# Fitting a nanobody to a HicB family antitoxin

How do you grip a surface that mixes oily side chains, exposed backbone and many acidic groups? Nonpolar patches favor burial, backbone needs well-aligned hydrogen bonds, and charges are costly to take out of water. This is the problem posed by our target, a HicB family antitoxin of a type II toxin-antitoxin system from Chloroflexota.

Target sequence: MNKTLDYYLSLPYTIEIIPDVEEGGYVARVKELRGCMTQAETWEELNLMIEEAKMGWLEVALEYGHPIQEPVGEFVNS

Starting nanobody: QLQLVESGGGLVQAGGSLRLSCTASGFKQLAGWFRQGPGKEREFVASINWRNGNTYYADSVKGRFTISRDNAKNTLYLQMNSLKSEDTAVYYCATTDFLLEDVSDPEWYRYWGKGTRVTVSS

All structures and mutation effects here are inferred by computation, not measured. Numbering runs sequentially along each chain, without an antibody scheme, and residues belong to the binder unless marked as the target's. Each candidate is built on, and compared with, the best design so far, called the reference.

## p.Leu100Pro

Relative to the starting design, p.Leu100Pro makes the predicted interaction much stronger. Both side chains only graze target Gly35, and Leu99 loses contact with target Thr38, so contacts do not explain the gain. Proline restricts the backbone and may hold the loop in a useful shape. This candidate becomes the reference.

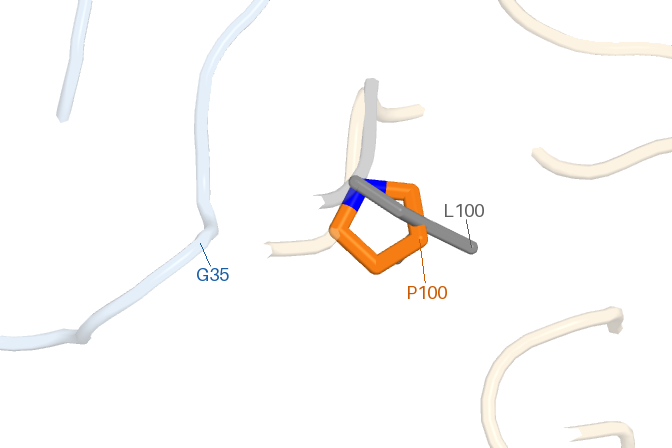
The p.Leu100Pro site beside target Gly35, with the old side chain gray, the new one orange and the target blue. Each close-up shows one of several predicted models, with close polar atoms joined by dashes; some don't hold up in repeat predictions, and the text doesn't count them.

## p.Glu101Asp

The p.Glu101Asp candidate is predicted to perform on par with the reference. The shorter acid still touches target Arg34 but loses the salt bridge to it, while Arg51 gains contact with target Ala40. That bridge appears dispensable. The reference keeps Glu101.

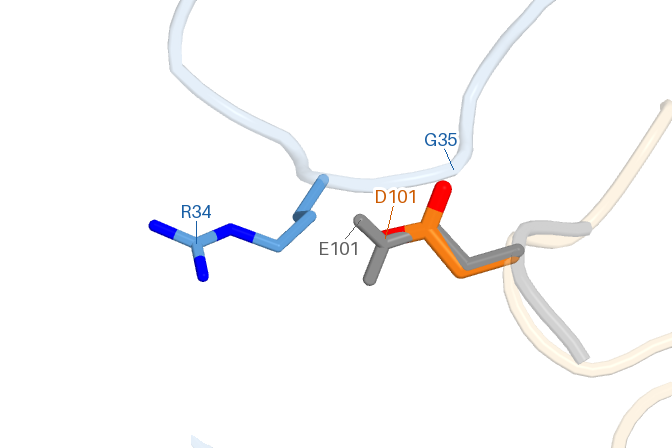
The p.Glu101Asp site with target Arg34 and Gly35.

## p.Arg51Glu

The binder is changed by p.Arg51Glu, and a large predicted impairment follows. Arginine rests against target Gln39, whereas the glutamate variant cannot be placed reliably. Repulsion from nearby target acids is a plausible cause.

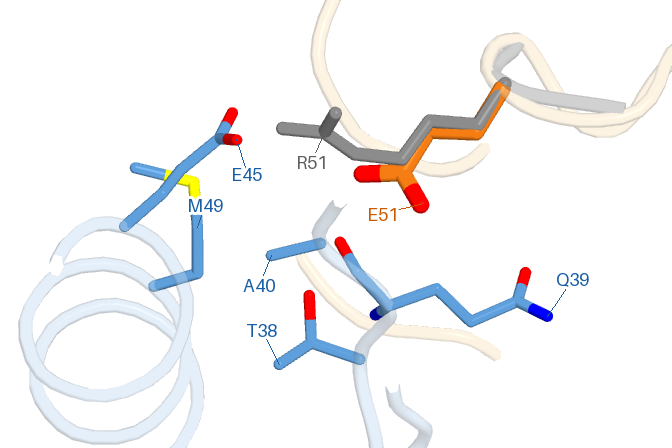
The p.Arg51Glu variant laid onto the earlier pose, near target Gln39, Ala40 and Glu45.

## p.Asn52Tyr

With p.Asn52Tyr, predicted binding suffers. Tyrosine keeps asparagine's contact with target Glu23 and adds a hydrogen bond to target Asp20. The contacts leave the decline unexplained, a reminder that an extra hydrogen bond need not be a net gain.

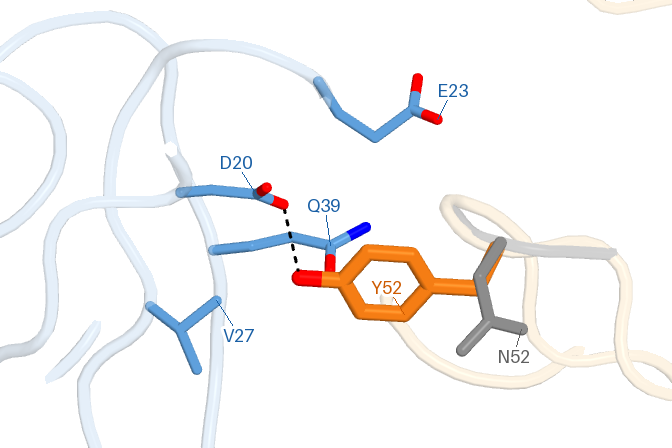
The p.Asn52Tyr site near target Asp20 and Glu23, with the old binder laid onto the new pose.

## p.Asp97Glu

Relative to the reference, p.Asp97Glu makes the modelled interaction stronger. Aspartate lies against target Glu52, putting two negative charges together. Glutamate, one methylene longer, meets target Ala53 instead, which probably eases the repulsion. The mutation joins Pro100 in the new reference.

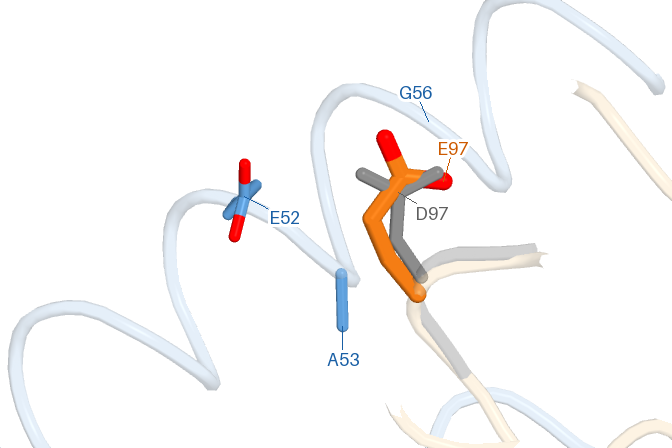
The p.Asp97Glu site with target Glu52, Ala53 and Gly56.

## p.Glu107Trp

The p.Glu107Trp candidate is predicted to perform far worse than the reference. Glutamate lies against target Tyr64 and hydrogen-bonds to target His66. Tryptophan touches both, plus target Val60, but makes no such bond. Its bulky ring may suit this spot less well than a flexible, polar side chain.

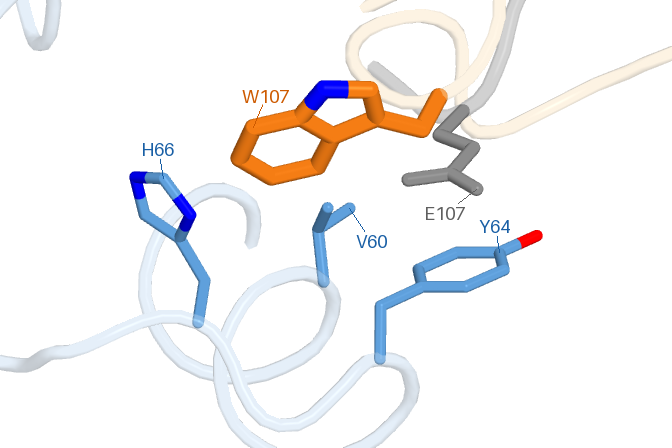
The p.Glu107Trp site with target Val60, Tyr64 and His66.

## p.Arg110Ser

The mutation p.Arg110Ser brings a severe impairment in computed binding. Arginine does two jobs, lying across target Gly56 and Val60 and forming a salt bridge with target Glu59. Serine scarcely reaches the first two and cannot form the bridge, while Glu97 now sits near target Glu59. Both lost packing and poorer charge balance probably contribute.

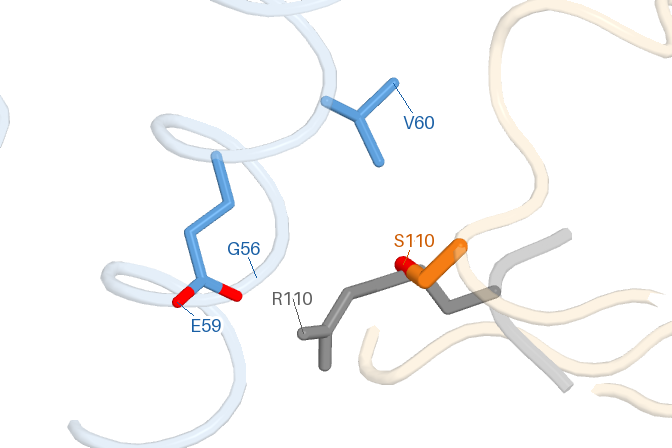
The p.Arg110Ser site with target Gly56, Glu59 and Val60.

## p.Leu99Asp

With p.Leu99Asp, predicted binding suffers greatly. Leucine nestles against target Met37, and their backbones share a hydrogen bond. The aspartate variant has no dependable placement. Although aspartate has the same backbone groups, burying its charge beside methionine is likely to be costly.

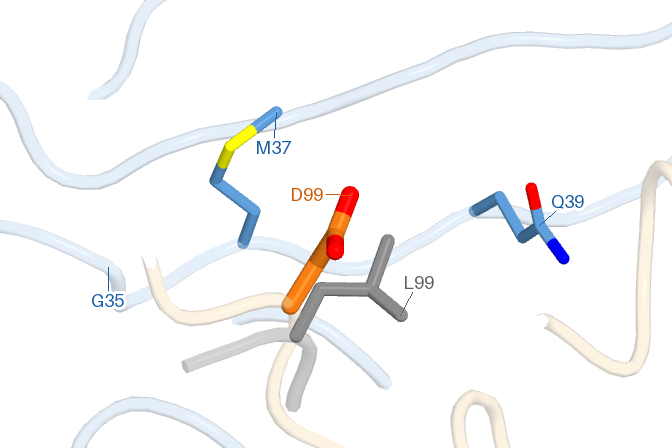
The p.Leu99Asp site with target Gly35, Met37 and Gln39.

## p.Arg110Tyr

Relative to the reference, p.Arg110Tyr makes the predicted interaction much weaker. The new geometry is too uncertain to assign contacts. A rigid, neutral ring seems unable to replace arginine's flexible reach over target Gly56 and Val60 and its charge pairing with target Glu59.

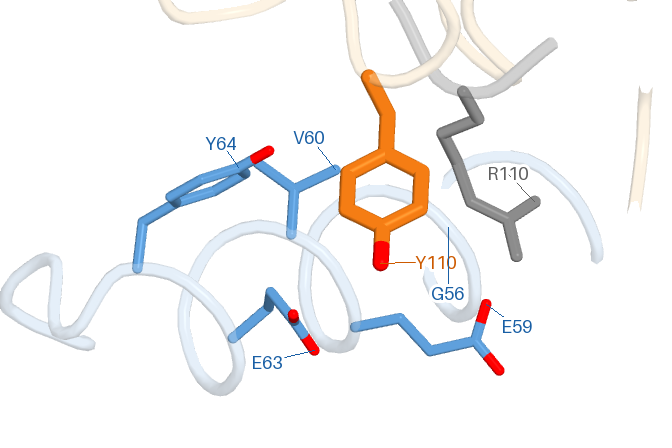
The p.Arg110Tyr site with target Gly56, Glu59, Val60, Glu63 and Tyr64.

## p.Lys28Asp

The p.Lys28Asp candidate fares far worse than the reference in the prediction. Lysine only brushes target Glu52, and aspartate only brushes target Met49. Elsewhere, Gln29 and Asn49 lose their hydrogen bonds to target Gln39, while Arg51, Phe98 and Leu99 gain contacts. Reversing a charge near an acidic surface may unsettle the interface even where direct contact is slight.

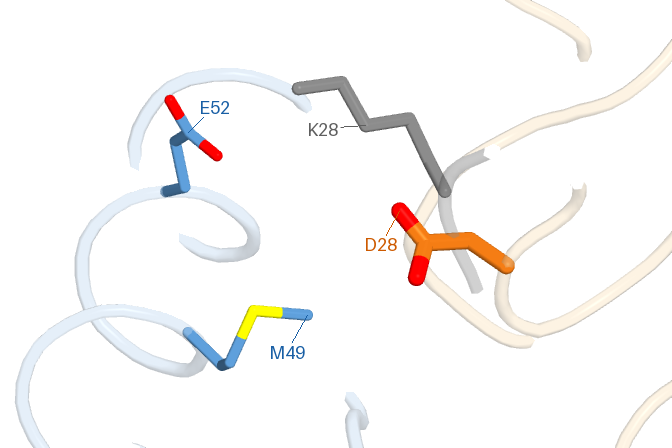
The p.Lys28Asp site with target Met49 and Glu52.

## p.Asn49Ile

The binder is changed by p.Asn49Ile, with no net effect on predicted binding. Isoleucine gives up asparagine's hydrogen bond to target Gln39 and hardly reaches that residue. Gln29 also loses a bond to it, while Leu99 moves into contact with it, perhaps compensating. The reference keeps Asn49.

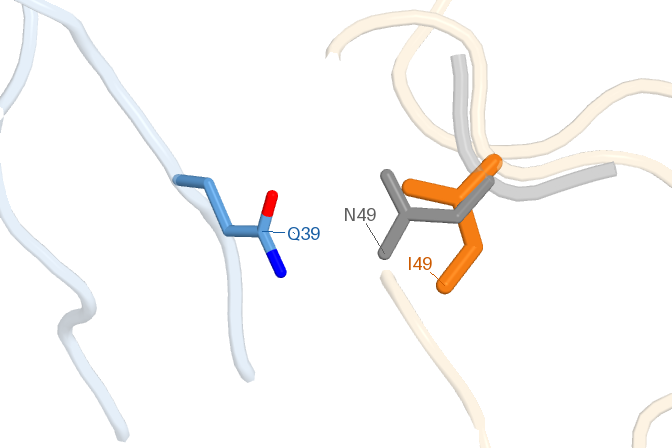
The p.Asn49Ile site with target Gln39.

## p.Glu107Lys

With p.Glu107Lys, computed binding is essentially unaffected. Lysine keeps the contact with target Tyr64 but loses the hydrogen bond to target His66. Neither that bond nor the negative charge seems essential, which points to bulk or shape as tryptophan's problem. Glu107 stays.

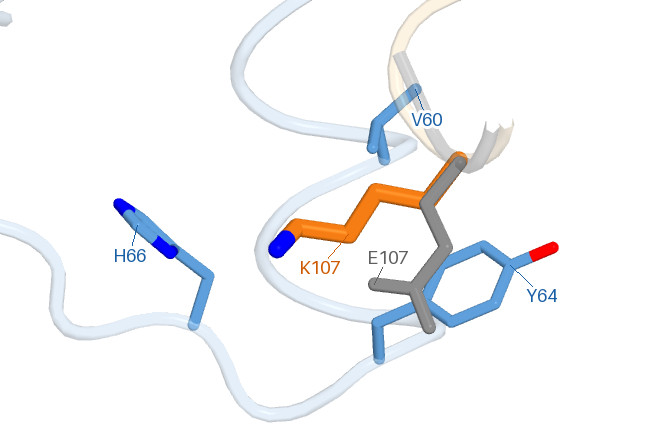
The p.Glu107Lys site with target Val60, Tyr64 and His66.

## p.Leu99Ile

Relative to the reference, p.Leu99Ile makes the predicted interaction neither clearly stronger nor weaker. Isoleucine preserves both the packing and the backbone hydrogen bond with target Met37. Set beside the aspartate result, this suggests that nonpolar character matters more than branching. Leu99 stays.

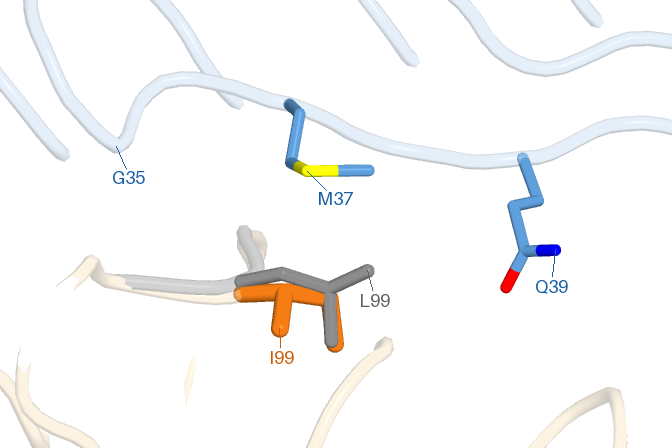
The p.Leu99Ile site with target Gly35, Met37 and Gln39.

## p.Arg51Thr

The p.Arg51Thr candidate is expected to perform about as well as the reference. In the current reference, arginine touches target Gln39, bonds to the backbone of target Gly24 and pairs with target Glu41. Threonine keeps only the first contact but bonds to the backbone of target Gln39, and Asn52 gains a hydrogen bond to that residue too. A neutral polar group thus seems acceptable where an acid is not. Arg51 stays.

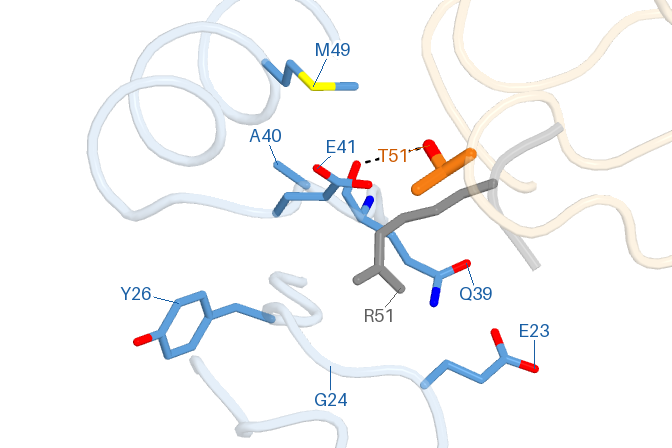
The p.Arg51Thr site with target residues including Gly24, Gln39 and Glu41.

## p.Phe98Ala

The mutation p.Phe98Ala brings a large impairment in predicted binding. Phenylalanine covers target Ala53, Gly56 and Trp57, a helical patch where two small residues leave room for a ring. The alanine variant cannot be positioned with confidence, and its methyl group is probably too small to fill that space.

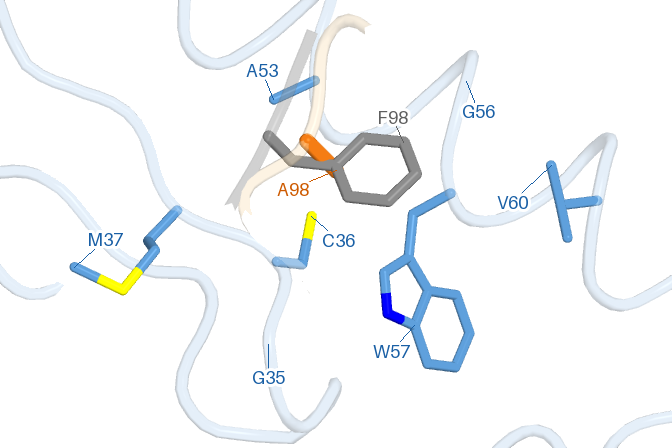
The p.Phe98Ala site with target residues including Ala53, Gly56 and Trp57.

## p.Gln29Arg

With p.Gln29Arg, modelled binding suffers. Arginine keeps the hydrogen bonds to target Thr38 and the backbone of target Gln39, but loses the packing against the former and the side-chain bond to the latter. That bond also disappears in tolerated candidates, so a poorer fit is the likelier cause.

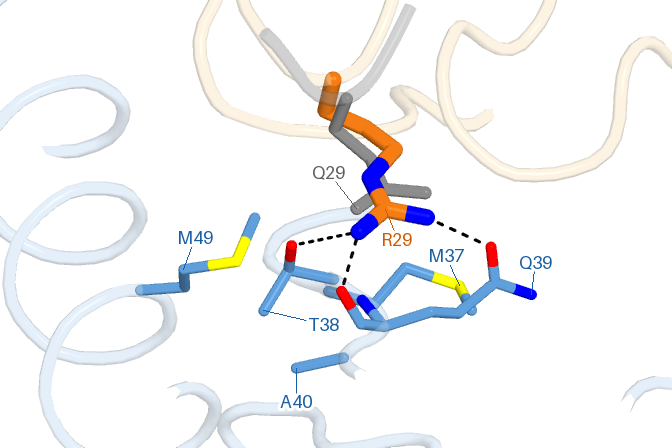
The p.Gln29Arg site with target residues including Thr38 and Gln39.

## p.Pro100Tyr

Relative to the reference, p.Pro100Tyr makes the predicted interaction much weaker. Tyrosine makes fuller contact with target Gly35 than proline does, so more contact is evidently not enough. Proline's advantage over both leucine and tyrosine fits a role in shaping the loop.

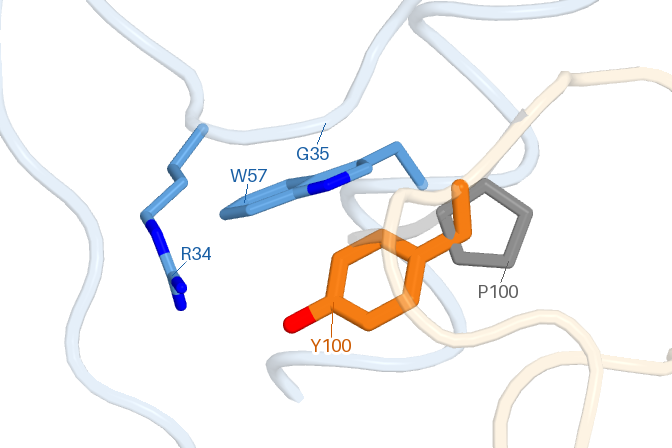
The p.Pro100Tyr site with target Arg34, Gly35 and Trp57.

## p.Glu97His

The p.Glu97His candidate is predicted to perform far worse than the reference. Histidine trades target Ala53 for target Glu52, while Arg110 leaves target Gly56 and gains a salt bridge with target Glu63. Removing a negative charge does not help here, so glutamate's advantage may also depend on reach and flexibility.

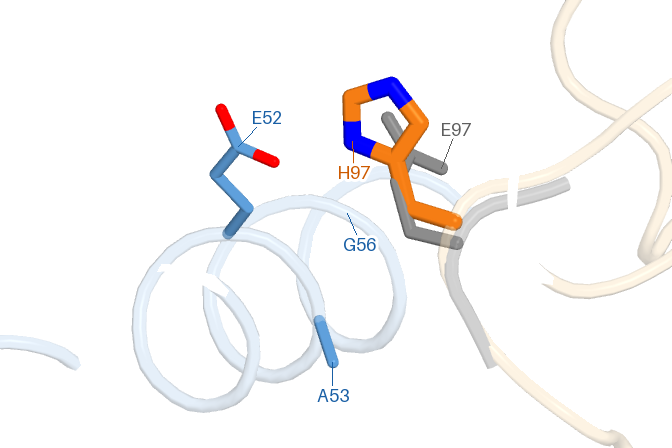
The p.Glu97His site with target Glu52, Ala53 and Gly56.

## p.Arg110Val

The binder is changed by p.Arg110Val, and computed binding falls sharply. Valine just skims target Val60, losing arginine's contact with target Gly56 and its bridge to target Glu59. As with serine and tyrosine, the likely deficit is a long side chain with a positive tip.

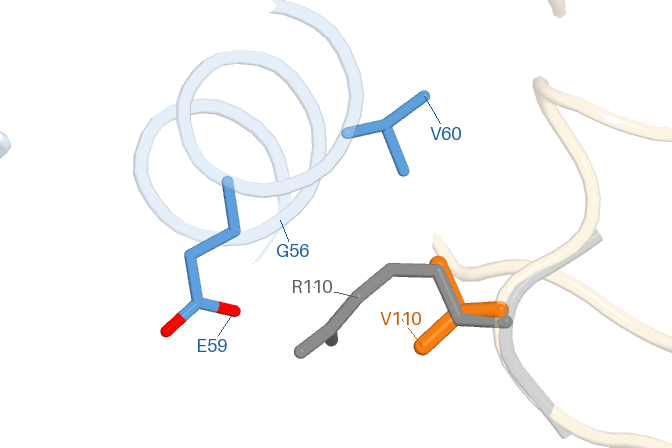
The p.Arg110Val site with target Gly56, Glu59 and Val60.

## The resulting design and what the target wants

The best design is p.Asp97Glu + p.Leu100Pro. It is predicted to bind far better than the start, with moderate confidence in the modelled interface.

Final sequence: QLQLVESGGGLVQAGGSLRLSCTASGFKQLAGWFRQGPGKEREFVASINWRNGNTYYADSVKGRFTISRDNAKNTLYLQMNSLKSEDTAVYYCATTEFLPEDVSDPEWYRYWGKGTRVTVSS

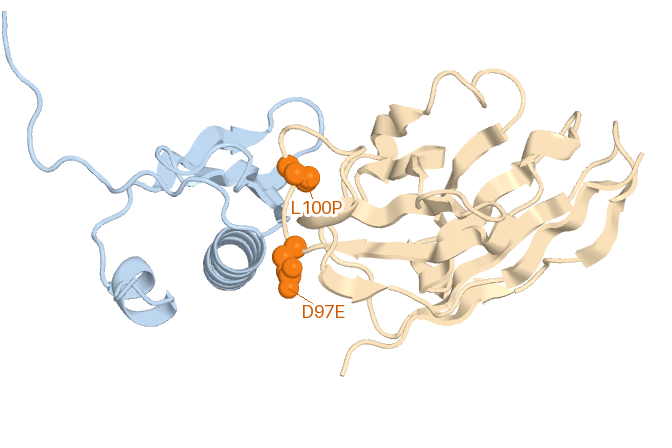
The whole final complex, with the target pale blue, the binder pale orange and the side chains of p.Asp97Glu + p.Leu100Pro as orange spheres.

The predictions favor a nonpolar center, with Phe98 over target Ala53, Gly56 and Trp57, and leucine or isoleucine at position 99 against target Met37. Trp108 covers target Trp57, Val60 and His66, although no mutation tests it. Around this center they favor proline at 100, glutamate at 97, glutamine at 29 beside target Thr38 and Gln39, and arginine at 110 reaching target Glu59.

Other polar contacts are more negotiable: Ile49, Thr51, Asp101 and Lys107 are each tolerated singly. The predictions argue against acids at 28, 51 and 99, against the aromatic replacements tried at 52, 97, 100, 107 and 110, and against shortening Phe98 or Arg110.